Biochemist: On this target, a DUF3293 domain-containing protein from Burkholderiaceae, the site mixes greasy and aromatic side chains with charged ones. How does a nanobody cover the first kind without stranding the second?

The target sequence is MDIRTKYEKLYKAATYKIHSVPPIPLKIDERNPELVKLMKKHQLKNAAIITPCNPGSCKMPMDYNERRIEFFKEILEQRKYFYLPADNCDKETGHWHEPSFWITDIRLPEAKQLAIDFGQNAFVYTTSYAAPRLIWLIKEKR

The starting nanobody, numbered sequentially rather than by an antibody scheme, is EVQLVESGGGLVQAGGSLRLSCVASGITVSTRIMAWYRQPPGNERDWVATIYQDITIYADSVKGRFTVSRDNAKNTLYLQMNSLEPEDTATYYCWDFARVIWGQGTLVTVSS

Computed backbone of the complex, before any changes:
Amino acid sequence: MDIRTKYEKLYKAATYKIHSVPPIPLKIDERNPELVKLMKKHQLKNAAIITPCNPGSCKMPMDYNERRIEFFKEILEQRKYFYLPADNCDKETGHWHEPSFWITDIRLPEAKQLAIDFGQNAFVYTTSYAAPRLIWLIKEKR
Amino acid sequence: EVQLVESGGGLVQAGGSLRLSCVASGITVSTRIMAWYRQPPGNERDWVATIYQDITIYADSVKGRFTVSRDNAKNTLYLQMNSLEPEDTATYYCWDFARVIWGQGTLVTVSS
């Protein structure tokens, strides 16, 4: 079973919350008027939600993920990205809660590379003109 | 296939120095987020240092004594360890942030 087939339903079912004021909960493939409004107000066209935690969807001890979070923030700051805290959770099962970051003014190739560098299977791409969508970094095998 | 092979461990007296190597294949060390971890005997794995491009960070316990570097031509990550203390005794591992695979490690023993 390839990784995409194993996790796609879970990732699409999750809620991705941007910790703006007020917070904005997102669902994959569902247009979010509050996100569009926020992005247009600040003249943002492209952004991404990326987690530095749990590479390959392998749950890691908290101290391991804290080191990854700290280094992720250092990269974002050195590259001068604006970001807000975010998280994703599976409301239906409660098994999964994961810190992440909403990173603004990041183009798709750069977001892909950052997520690859942290060993992620996928991330959420958010634009002012379309619904949030999953971007897969591994190919589906059949 | 990605492989990480650590070497350079051995027995050294307190106050001494040692340089560890991690030779990589299947990845390019210069473009990856790479780290050193260590596992003291009978204990959990501890983070030592992380390097990515020109960014390097160190655990407080090794700051000023350990230096991470790399040789891109040899696709090799290094850990220079100076002023070694018995508490530095551990098996040392290199790690690619994109992977959950550990190498076999290299044992460093620091005698008092």

Structural biologist: Every structure and outcome here is a prediction, with no binding measured. At the start, the binder's I33, T50, Y52, I55, I57 and F97 surround the target's helical F71, while its Y37 and W95 meet the target's Y64.

Biochemist: What does I33→M do in CDR1?

Structural biologist: It is expected to reduce affinity. Isoleucine rests against the target's F71, D117 and F118, whereas methionine leaves the complex without a reliable placement. A longer, more flexible chain may fit poorly here.

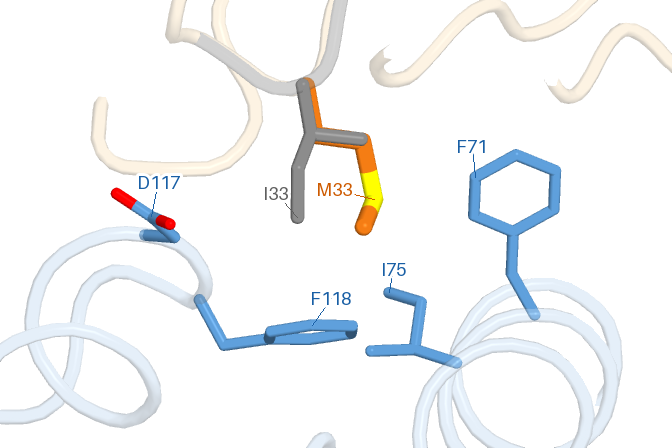
I33→M near target F71, I75, D117 and F118, with the old side chain gray, the new one orange and target residues blue. Here and below, any dashes link polar atoms that lie close in one sampled model; the description keeps to bonds found in a majority of the models.

Biochemist: And I57→K, in CDR2?

Structural biologist: That is expected to enhance affinity, and it becomes the working design. Lysine keeps isoleucine's contact with the target's F71 and adds a salt bridge to its E74. A hydrocarbon stem with a charged tip plausibly suits those neighbors.

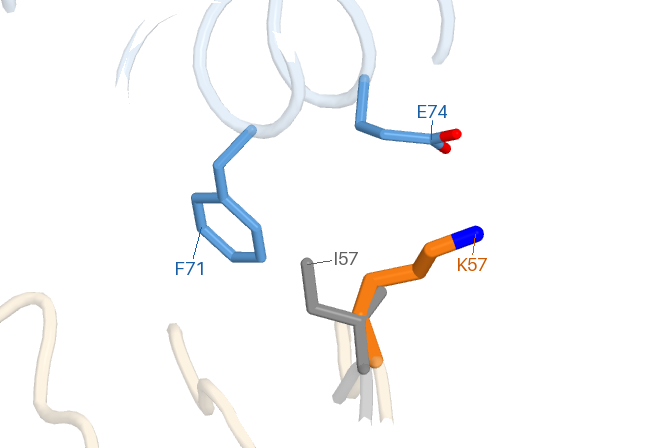
I57→K with target F71 and E74.

Biochemist: How does V100→N fare in CDR3?

Structural biologist: It is expected to hurt, so valine stays. Valine touches the target's loop at P55 and C58, and asparagine at P55 and M60. That swap alone offers no clear explanation.

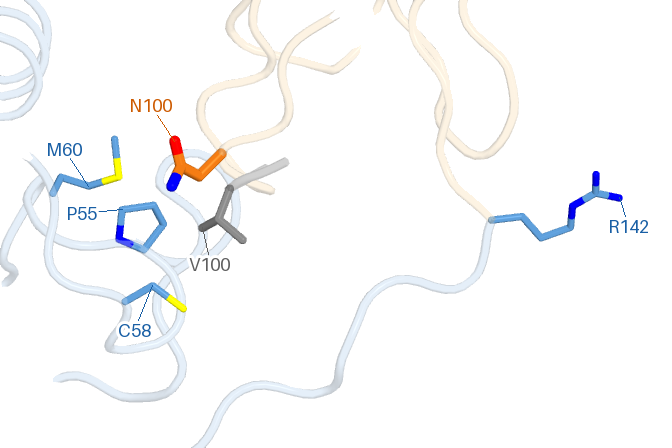
V100→N with target P55, C58, M60 and R142.

Biochemist: What about F97→M, also in CDR3?

Structural biologist: Expect it to reduce affinity sharply. Phenylalanine lies against the target's R68, F71 and F118, with a backbone hydrogen bond to R68. Methionine yields no dependable pose, suggesting that the flat ring matters.

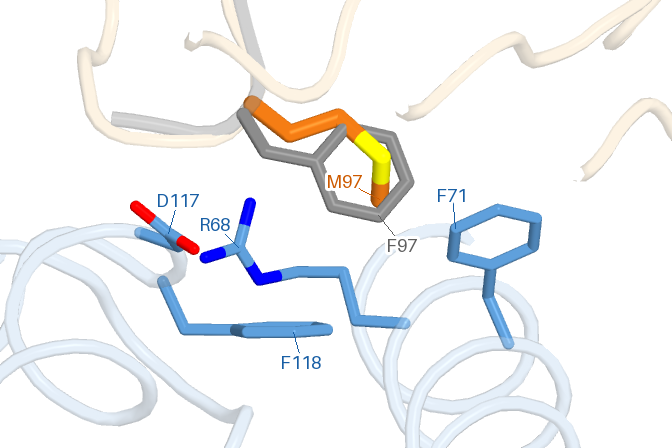
F97→M with target R68, F71, D117 and F118.

Biochemist: Suppose we combine T50→L/F97→Q/V100→D.

Structural biologist: This variant is expected to hurt. The old residues reach the target's F71, R68, F118, P55 and C58, but now the binding mode is uncertain. Polar groups may suit that largely greasy surface poorly, though no single change can be blamed.

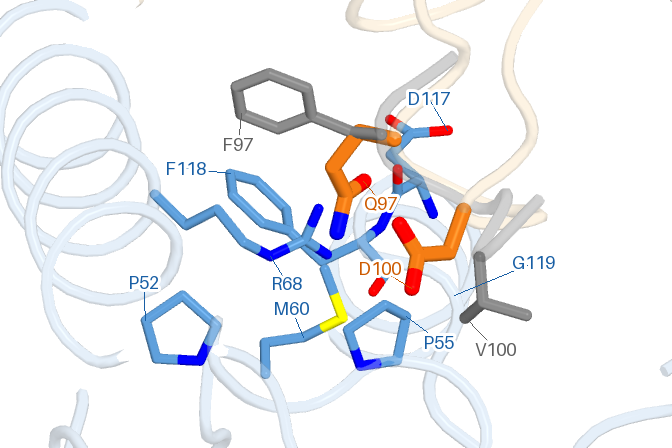
F97→Q/V100→D laid onto the earlier pose, with target P52, P55, M60, R68, F118 and neighbors.

Biochemist: What of I33→V/T56→I/R99→L, across the CDRs?

Structural biologist: Together they are expected to enhance affinity, and all enter the working design. Valine retains the target's F71 and F118 but leaves D117. Position 56 makes no consistent contact either way, and 99 still only grazes the target's P55. The binder's K57 even loses its salt bridge, so the contacts don't explain the gain.

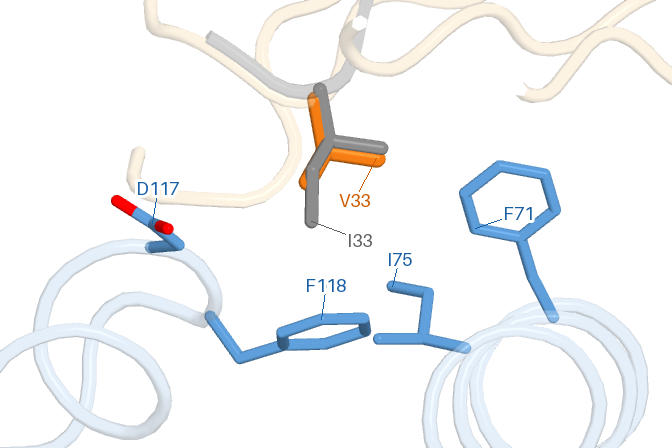
I33→V with target F71, I75, D117 and F118.

Biochemist: What happens with Y52→G in CDR2?

Structural biologist: Affinity is expected to stay about the same, and tyrosine is kept. It touches the target's F71, I75 and D117 and hydrogen-bonds to R79 and D117, while glycine merely brushes F71. The binder's V33 also loses target F118, and its Q53 a hydrogen bond to target R79. Why this costs so little is unclear.

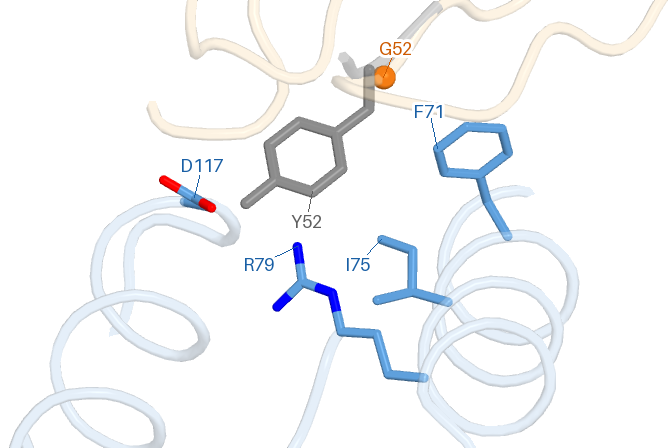
Y52→G with target F71, I75, R79 and D117.

Biochemist: And V33→Y?

Structural biologist: It is expected to hurt badly. Valine fits against the target's F71 and F118, but tyrosine gives no trustworthy arrangement. As with methionine, I infer that room is limited.

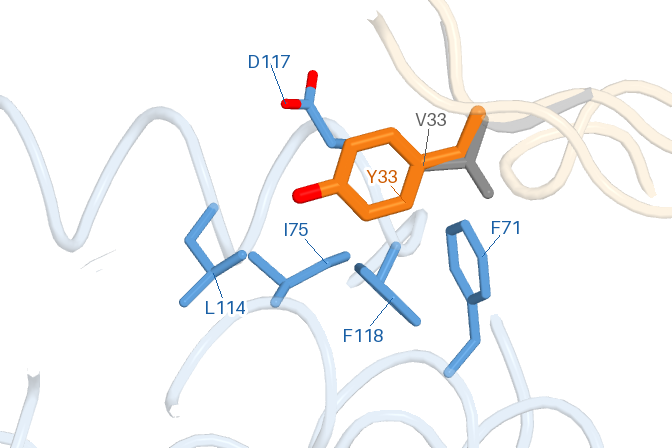
V33→Y with target F71, I75, L114, D117 and F118.

Biochemist: How about I55→R in CDR2?

Structural biologist: That is expected to reduce affinity greatly. Isoleucine covers the target's F71, I75 and Q78, and with arginine the binder finds no convincing position. A long, charged side chain probably suits this mostly nonpolar patch poorly.

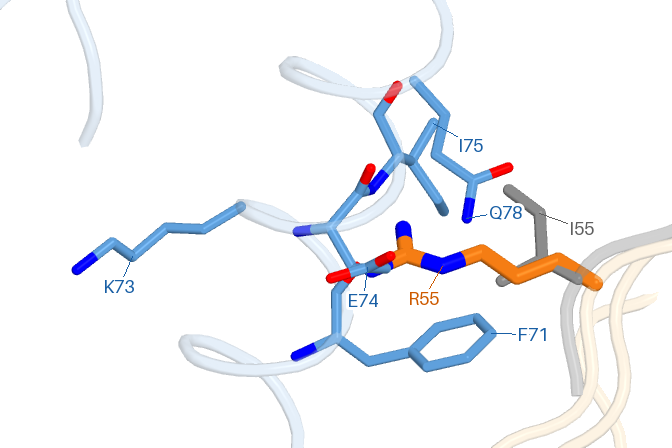
I55→R laid onto the earlier pose, with target F71, K73, E74, I75 and Q78.

Biochemist: What does V100→N do in the present working design?

Structural biologist: Here it is expected to help, and it is carried forward. Asparagine again trades the target's C58 for M60 and keeps P55, but now the binder's W95 gains contact with the target's Y64 and R68. The reversal presumably reflects the intervening changes at 33, 56 and 99.

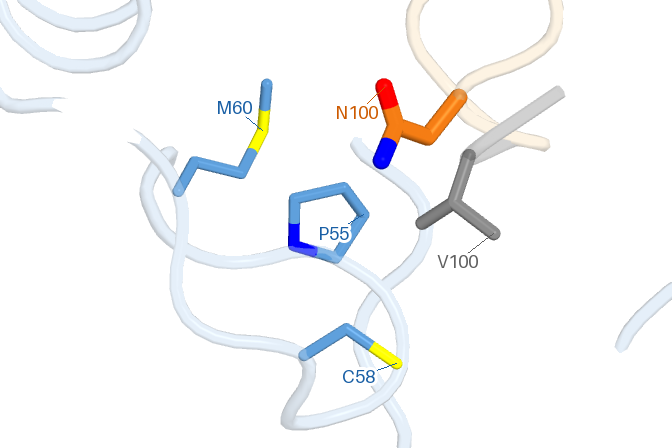
V100→N with target P55, C58 and M60.

Biochemist: What comes of T50→W/W95→I/F97→W?

Structural biologist: The combination is expected to hurt severely, and no credible complex emerges. Beforehand, T50 meets the target's F71, W95 its M60, Y64 and R68, and F97 its R68 and F118. Crowding at 50 or 97, or the missing ring at 95, could be responsible.

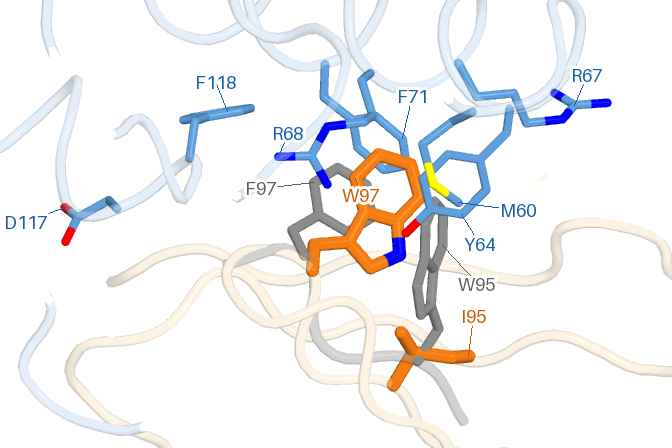
F97→W/W95→I with target M60, Y64, R67, R68, F71, D117 and F118.

Biochemist: And I27→R/V33→R/W95→I?

Structural biologist: These are expected to reduce affinity steeply, again with no reliable pose. In CDR1, I27 only skims the target's E140, but V33 sits against its F71 and F118, an awkward spot for arginine. The tryptophan at 95 goes too, so the causes can't be separated.

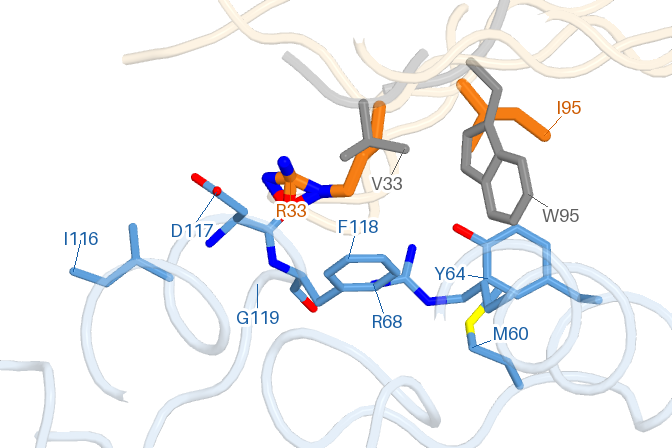
V33→R/W95→I with target M60, Y64, R68, I116, D117, F118 and G119.

Biochemist: What about L99→I in CDR3?

Structural biologist: It is expected to hurt. Leucine by now leans on the target's E140, while isoleucine has no lasting contact. The binder's R32 loses a salt bridge to E140, and its W95 loses target R68. Branching nearer the backbone may shift the loop.

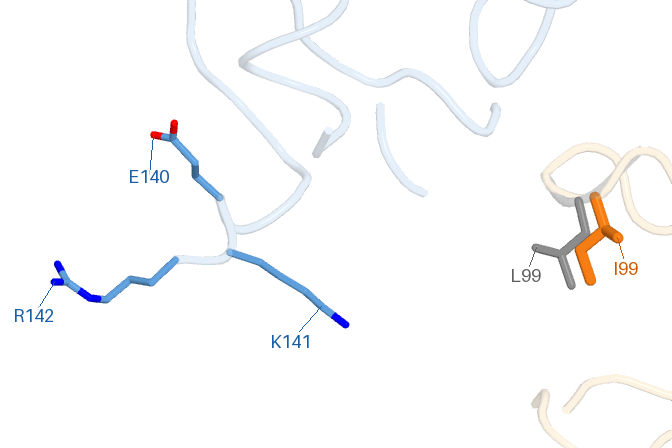
L99→I with target E140, K141 and R142.

Biochemist: And M34→I in CDR1?

Structural biologist: This change is expected to enhance affinity and joins the working design. Neither residue consistently touches the target. Position 34 usually faces a nanobody's core, so isoleucine might steady the loop, but that is conjecture.

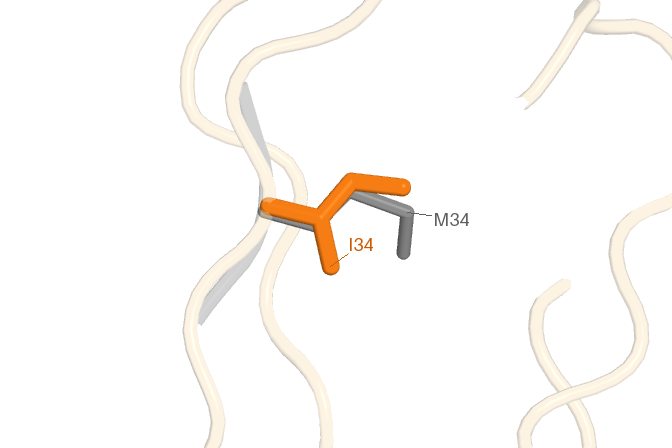
M34→I, with no target residue close enough to draw.

Biochemist: How does D54→G/K57→V/N100→V fare?

Structural biologist: The set is expected to reduce affinity. Position 54 stays clear of the target, valine at 57 keeps the target's F71 but loses E74, and valine at 100 exchanges the target's M60 for C58. Their separate effects are hidden.

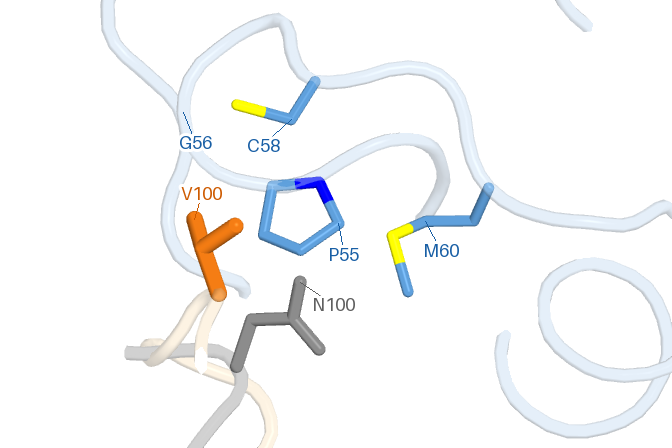
N100→V with target P55, G56, C58 and M60.

Biochemist: Then N100→V alone?

Structural biologist: By itself it is expected to hurt greatly. Besides the same exchange, the binder's Y52 shifts its packing from target D117 to R79, and its E44 moves away from the like-charged target D63. Such distant shifts suggest that position 100 influences how the whole binder sits, though they don't explain the size of the loss.

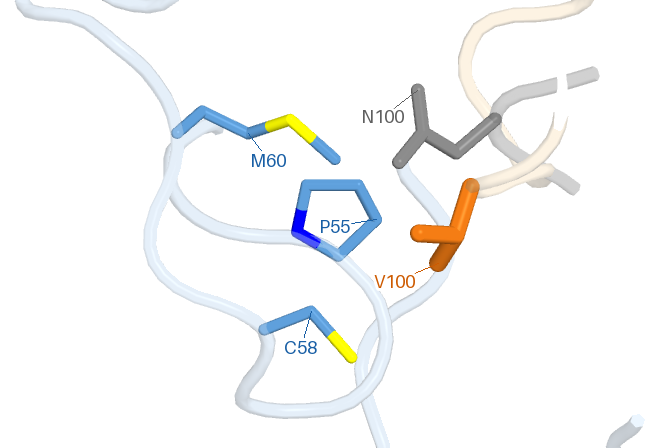
N100→V with target P55, C58 and M60.

Biochemist: What does Y52→I do?

Structural biologist: It is expected to reduce affinity substantially. Isoleucine keeps the target's F71 and I75 but loses the hydrogen bonds to its R79 and D117, and the binder's Q53 lets go of R79. Yet glycine lost those bonds with little effect, so isoleucine's branched shape or the altered background may be the cause.

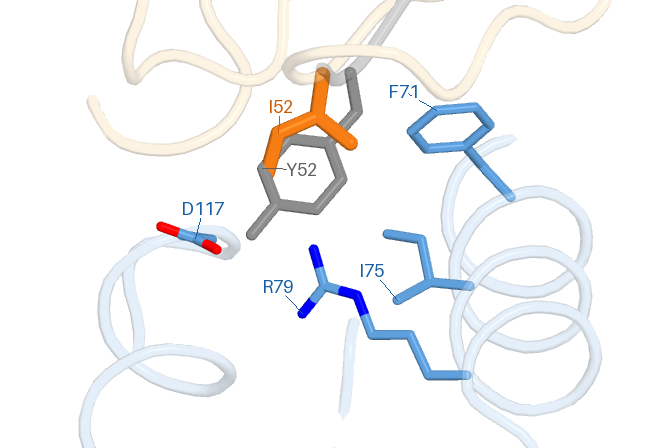
Y52→I with target F71, I75, R79 and D117.

Biochemist: Which design comes out best overall?

Structural biologist: The one carrying I33→V/M34→I/T56→I/I57→K/R99→L/V100→N, with a confidently modelled interface and far better predicted affinity than the start.

Its sequence is EVQLVESGGGLVQAGGSLRLSCVASGITVSTRVIAWYRQPPGNERDWVATIYQDIIKYADSVKGRFTVSRDNAKNTLYLQMNSLEPEDTATYYCWDFALNIWGQGTLVTVSS

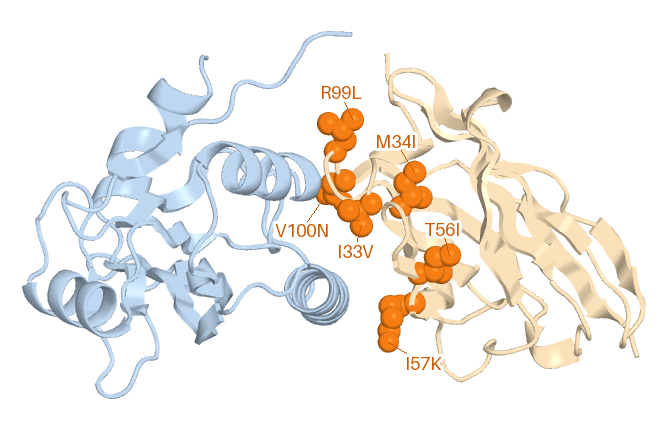
The final complex, with the target pale blue, the binder pale orange and side chains differing from the start as orange spheres.

Biochemist: So what does this target want from a binder?

Structural biologist: The predictions favor close-fitting cover for the target's F71, I75 and F118: a compact, branched residue at binder position 33, isoleucine at 55 and phenylalanine at 97, which also meets target R68. The binder's W95, Y37 and W102 cover target Y64, although tryptophan at 95 is only ever replaced alongside other changes.

Around that center, they favor lysine at 57 beside target E74, leucine over isoleucine at 99, isoleucine at 34, and asparagine at 100 once 33, 56 and 99 have changed. Tyrosine at 52 reaches target R79 and D117, though glycine is tolerated in an earlier background. The things to avoid are long or bulky side chains at 33, arginine at 55, isoleucine at 52 and loss of the ring at 97.